Designing a minibinder against a DUF2155 domain-containing protein

The site on this target, a DUF2155 domain-containing protein from Alphaproteobacteria, posed a problem of mixed chemistry. Its strands and adjoining loops carried aliphatic and aromatic side chains alongside acidic and basic ones, so a binder had to cover nonpolar surface while accommodating groups that are costly to take out of water.

Target sequence: MVFRNKYLQFILIFFSFFEANSKEIECQGAKIRIINKITTEKNFFIMPLSQTLELDNAKVRILRCVKIETDGKDDEIAILNHQPTLKRDDEEFLGWIFKSSQYLNLPQNVMYDIRLEECLKEDPIFLKKD

Starting binder, a helical design of 68 residues: PPPLSPEYVRIVADLLRDLAARAGLTPEEPERFREQIAAKAGIVTREEFLALAAEVQREIEEAFRARQ

The two are predicted to dock like this:
Amino acid sequence: MVFRNKYLQFILIFFSFFEANSKEIECQGAKIRIINKITTEKNFFIMPLSQTLELDNAKVRILRCVKIETDGKDDEIAILNHQPTLKRDDEEFLGWIFKSSQYLNLPQNVMYDIRLEECLKEDPIFLKKD
Amino acid sequence: PPPLSPEYVRIVADLLRDLAARAGLTPEEPERFREQIAAKAGIVTREEFLALAAEVQREIEEAFRARQ
């Protein structure tokens, strides 16, 4: 049967436009790159959300990690908490860090350069088991 | 570089609202910050938009620390 409802055709075109424009993916973990500023040693940490990574001078947590696929360029964005533990004057950080602009608004740590390497779509605890 | 996508702006604005809520700020404060970005981001690049978002983040962080 020929489908003649132009309202439905308009709706289908409309939905196709929105689906083609963007994709937001709520991830379940993050890969964090940590460079020791003194030794230049680079380490990667696979972190489930809200798990605490304990450094010798701070605690780090990833509270959310979101992948964005829009306008032909991906971005990955994490909300990160960095809590200093050694000096009482050091300021706690709570903020979004962006993979595409990693030099903007990063946590300040005298020993470590802390960056977002990748958001992980699945909980890394399950990936690690197998 | 591609033009600034309205959906990207919406997603980042929603992330800033979530950050403000985690920082214990009222909904009115996040809306004021979003309006400030939107007034400038309508004709700006993605890089300029993210720089404005970073300024809003720093204001949220300062409010968070003041409440600690």

All structures here were computed, and each effect on binding was a prediction drawn from them rather than a measurement. Every variant was compared with the parent, meaning the best design up to that point, and only improvements were carried forward.

1. Q57K decreased predicted affinity. In the parent, Q57 in helix 3 lay against target W96 and N105 and hydrogen-bonded to the W96 backbone. The lysine variant could not be placed reliably on the target, so its contacts were unknown. A positive charge may have been costly so close to the strand.

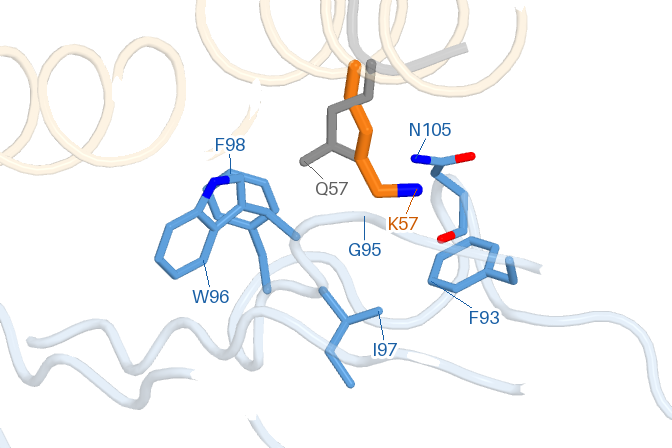
Q57K, overlaid on the parent's pose near target W96 and N105, with the old side chain in gray, the new one in orange and target residues in blue. Here and below, any dashes link polar atoms that lie close in one sampled model; the text goes by what most predictions agree on, which may be fewer bonds.

2. E7N was predicted to be harmless. This helix 1 glutamate rested on target S22, and asparagine kept that contact while adding a hydrogen bond to it. Elsewhere, the backbone hydrogen bond between binder L15 and target W96 disappeared. With no net benefit, the parent stayed.

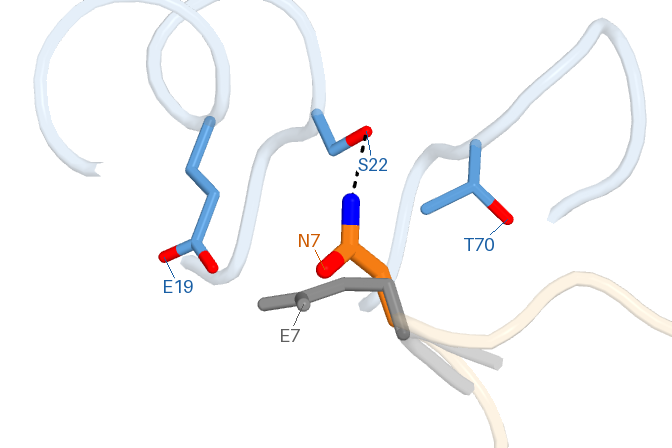
E7N beside target S22 and T70.

3. Q57V left predicted affinity about the same. Valine still touched target W96 and N105 but could not supply glutamine's hydrogen bond. The binder shifted, losing the L15 backbone bond to target W96 and bringing its V12, D18 and R22 against target W96, I79 and L63, respectively. The added packing may have offset the missing bonds.

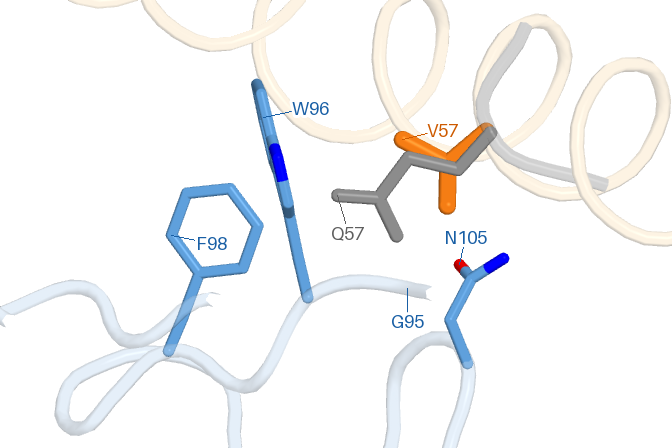
Q57V with target G95, W96 and N105.

4. D18Q was predicted to be harmful. D18 in helix 1 had formed a salt bridge with target R64, which a neutral amide cannot reproduce. Losing that charge pair was a plausible cause, although the variant's binding geometry was too uncertain to confirm it.

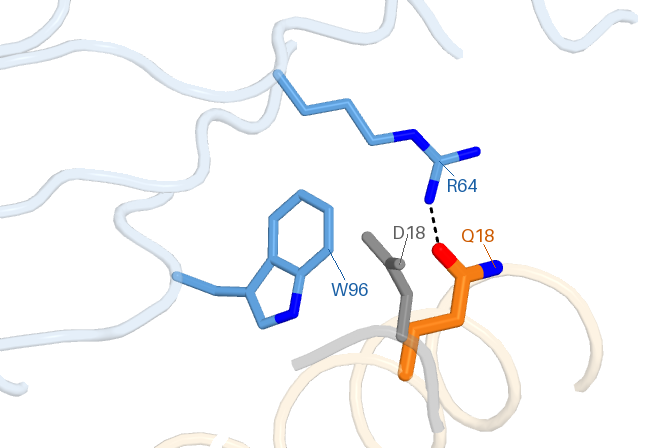
D18Q near target R64 and W96.

5. With R46E, predicted affinity increased greatly. The helix 3 arginine had only grazed target T70, K73 and D74, whereas glutamate formed a salt bridge with K73. The binder moved so that its L4 met target K73 and its Y8 met T70 and K73, while the R10 salt bridge to target E24 and the L15 backbone bond to target W96 were lost. Offering the lysine an opposite charge probably drove the gain, and this variant became the parent.

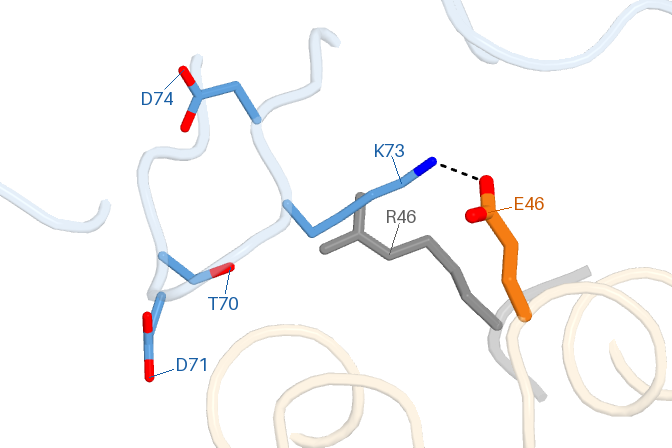
R46E with target T70, D71, K73 and D74.

6. I11F sharply decreased predicted affinity. Isoleucine in helix 1 sat against target E24 and I68, and phenylalanine reached V66 and I77 as well. However, binder L4, Y8 and L19 lost their respective contacts with target K73, T70 and I79. The rigid ring seemed to gain local packing at the expense of the fit elsewhere.

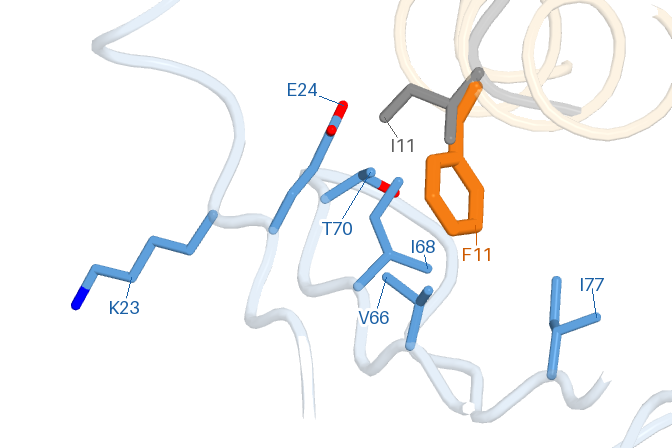
I11F among target E24, V66, I68 and I77.

7. Y8Q was predicted to be very harmful. The helix 1 tyrosine had lain across target I68, T70, K73 and D75, hydrogen-bonding to D75. Glutamine kept that bond but packed against target F98 instead. The shifted binder gained some contacts, but its L19 came away from target G95 and W96. Since the hydrogen bond survived, the ring's broad surface was probably what mattered.

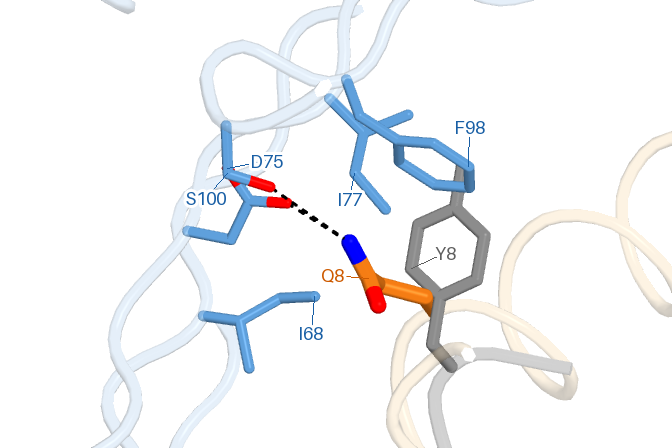
Y8Q near target I68, D75 and F98, with the parent overlaid on the variant's pose.

8. E61Q increased predicted affinity. Both side chains at this helix 3 position touched target F93, but glutamine also hydrogen-bonded to the L94 backbone, and binder Q57 gained a bond to the backbone of target N105. An amide can donate a hydrogen bond to a backbone carbonyl, which a carboxylate cannot, and this likely explained the benefit. The parent now carried R46E+E61Q.

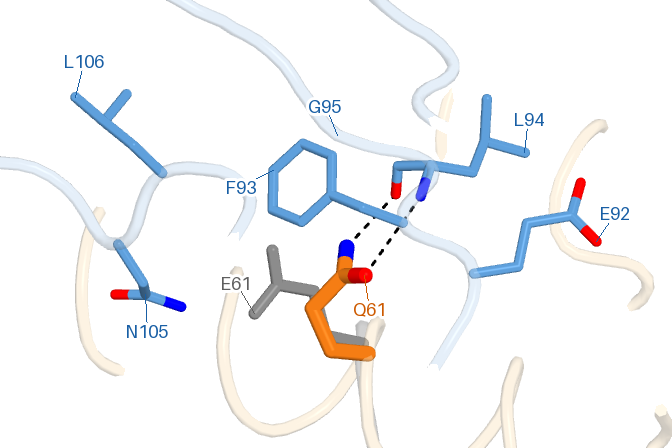
E61Q alongside target E92, F93, L94 and N105.

9. Predicted affinity decreased steeply with E46V. The salt bridge to target K73 gave way to a glancing contact, binder L4 also left K73, and binder Q57 lost its bond to the target N105 backbone. This suggested that the benefit of R46E owed much to the negative charge, beyond the removal of arginine.

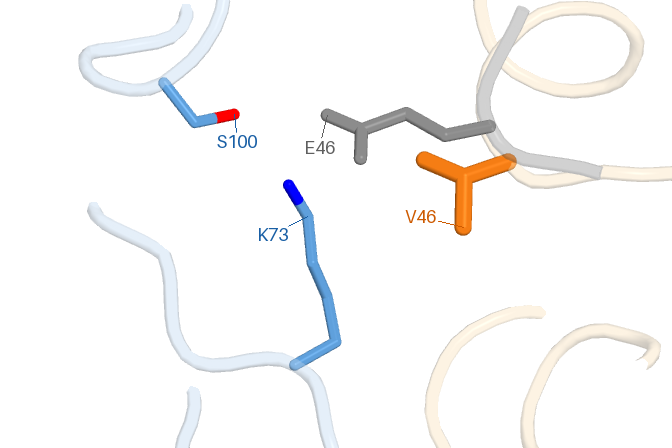
E46V with target K73 and S100.

10. L16A was predicted to be helpful. Alanine in helix 1 touched target W96, as leucine had. Around it, binder V56 gained contact with W96, binder L15 reached target R64, and binder Q61 added a hydrogen bond to the target E92 backbone. The smaller side chain may have let both helices settle more closely. The parent became L16A+R46E+E61Q.

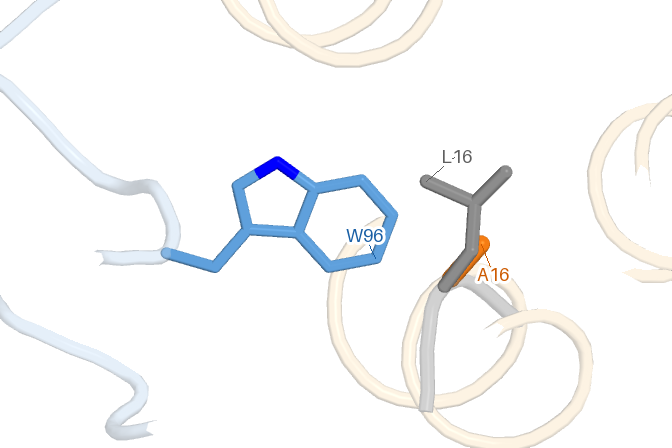
L16A next to target W96.

11. I11K made little difference to predicted affinity. Like isoleucine, lysine lay against target E24 and I68, presumably using its flexible hydrocarbon stem. Binder Y8 lost contact with target I68, while gains included a hydrogen bond from binder S5 to the target D71 backbone and packing of binder F49 against target F98.

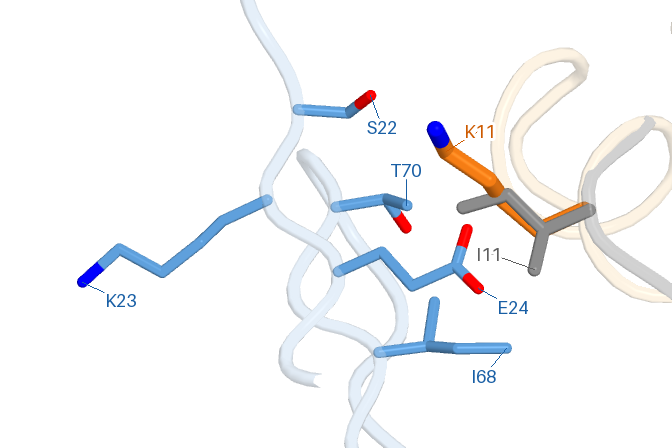
I11K near target E24, I68 and T70.

12. Predicted affinity held steady with E7Q. The parent's glutamate now rested on target T70, whereas glutamine leaned on S22, and binder Q57 picked up target F93. Together with E7N, this suggested that position 7 did not need its charge.

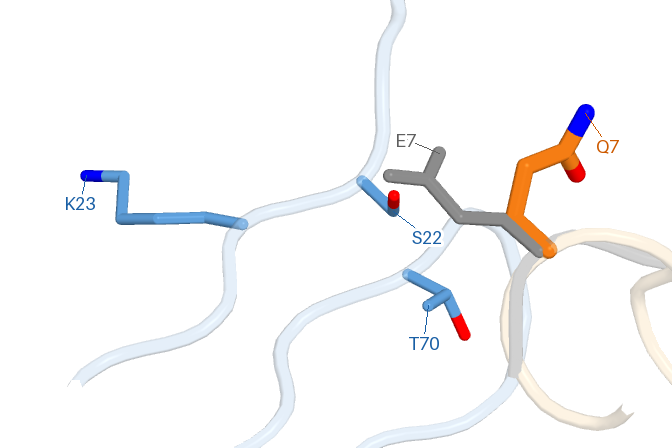
E7Q with target S22, K23 and T70.

13. F64R was predicted to be harmless. The helix 3 phenylalanine had covered target E92 and L94. Arginine kept the L94 contact and formed a salt bridge with E92, but binder Q61 lost both its packing against target F93 and its bond to the L94 backbone. These effects may have cancelled.

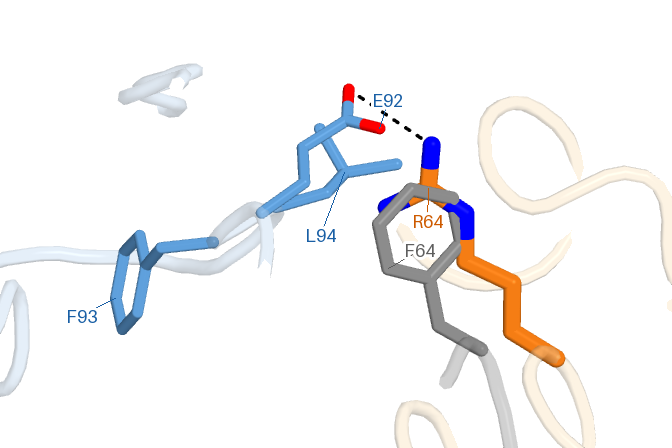
F64R beside target E92, F93 and L94.

14. I11M had no clear effect on predicted affinity. Methionine retained isoleucine's contacts with target E24 and I68 and extended to S22 and K23, with no evident return on the extra surface. Like lysine, it could probably bend to fit where phenylalanine could not.

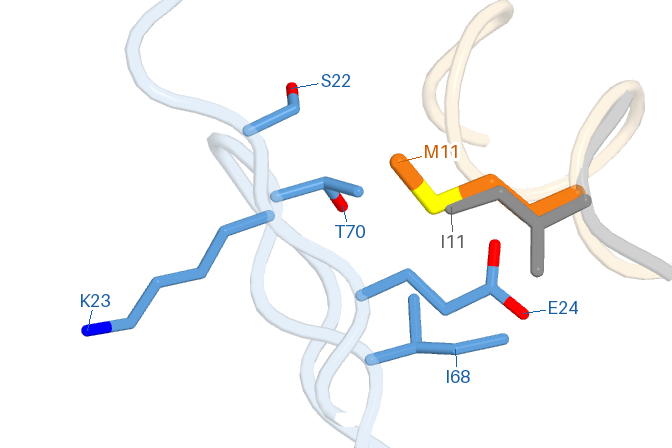
I11M among target S22, K23, E24 and I68.

15. L15E left predicted affinity essentially unchanged. The helix 1 leucine had touched target R64, I77 and W96. Glutamate lay against R64, V66 and W96 and took over the salt bridge to R64 from binder D18. It also sat near the like-charged target E24, while binder R22 approached target R64. Replacing one bridge with another may explain why a charge was tolerated here without helping.

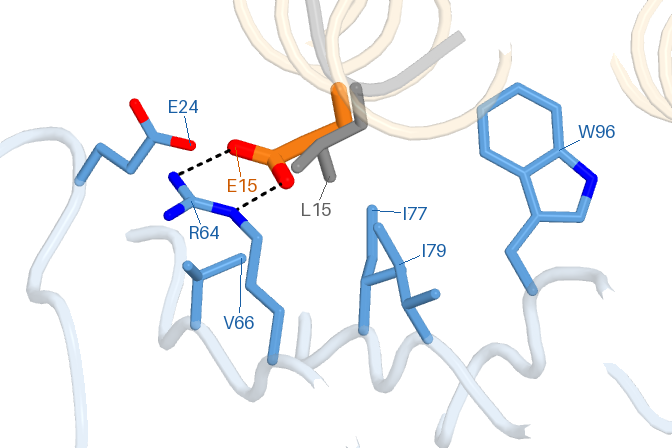
L15E with target E24, R64, V66, I77 and W96.

16. Q57H was predicted to be neutral. Histidine kept glutamine's packing against target G95 and W96, added F93 and N105, and hydrogen-bonded to the backbone of L94 instead of W96. As with valine, the original bond appeared replaceable.

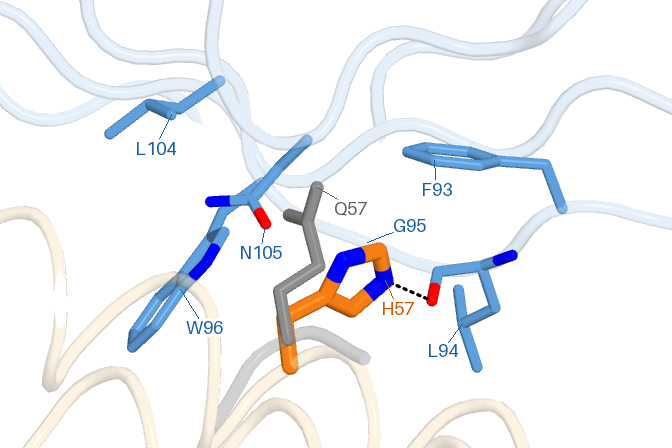
Q57H near target F93, L94, G95, W96 and N105.

17. L19E decreased predicted affinity. Leucine in helix 1 had spanned target I79, L94, G95 and W96, but glutamate kept only I79. Binder L15 and R22 also lost their packing against target R64 and I79, respectively. A carboxylate was probably a poor match for this nonpolar patch.

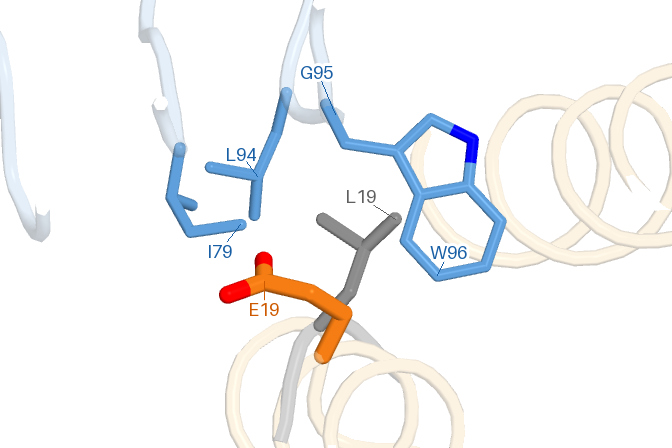
L19E with target I79, L94, G95 and W96.

The best design overall was variant 10, carrying L16A+R46E+E61Q. Its predicted affinity was far higher than that of the starting binder, and its interface was modelled with confidence.

Final sequence: PPPLSPEYVRIVADLARDLAARAGLTPEEPERFREQIAAKAGIVTEEEFLALAAEVQREIQEAFRARQ

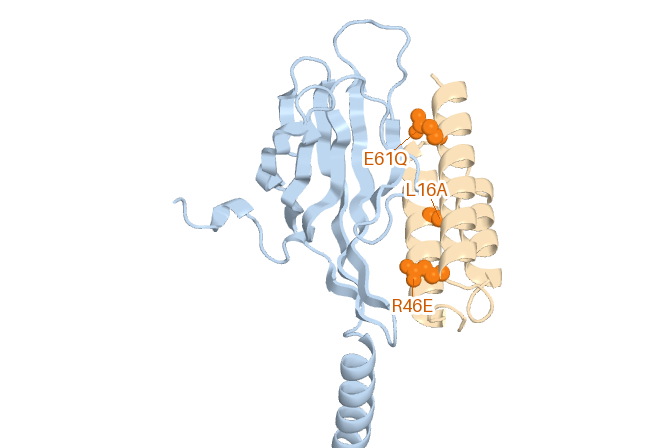
The whole final complex, with the target in pale blue, the binder in pale orange and the side chains changed by L16A+R46E+E61Q as orange spheres.

For this target, the predictions favored a nonpolar face on helix 1, supported by matched charges and backbone hydrogen bonds. On that helix they preferred tyrosine at 8 across target I68, T70, K73 and D75, a small residue at 16 beside target W96, and leucine at 19 on the patch around target I79 and L94. Acidic side chains were favored at binder 18, facing target R64, and especially at binder 46, facing target K73. At binder 61, a neutral amide able to bond to the target backbone outperformed the acid.

Binder positions 7, 15 and 64 accepted the alternatives tried, while 11 accepted flexible side chains and 57 accepted valine or histidine. The predictions argued against phenylalanine at 11, lysine at 57, glutamate at 19, losing the ring at 8, and removing the negative charge at 18 or 46.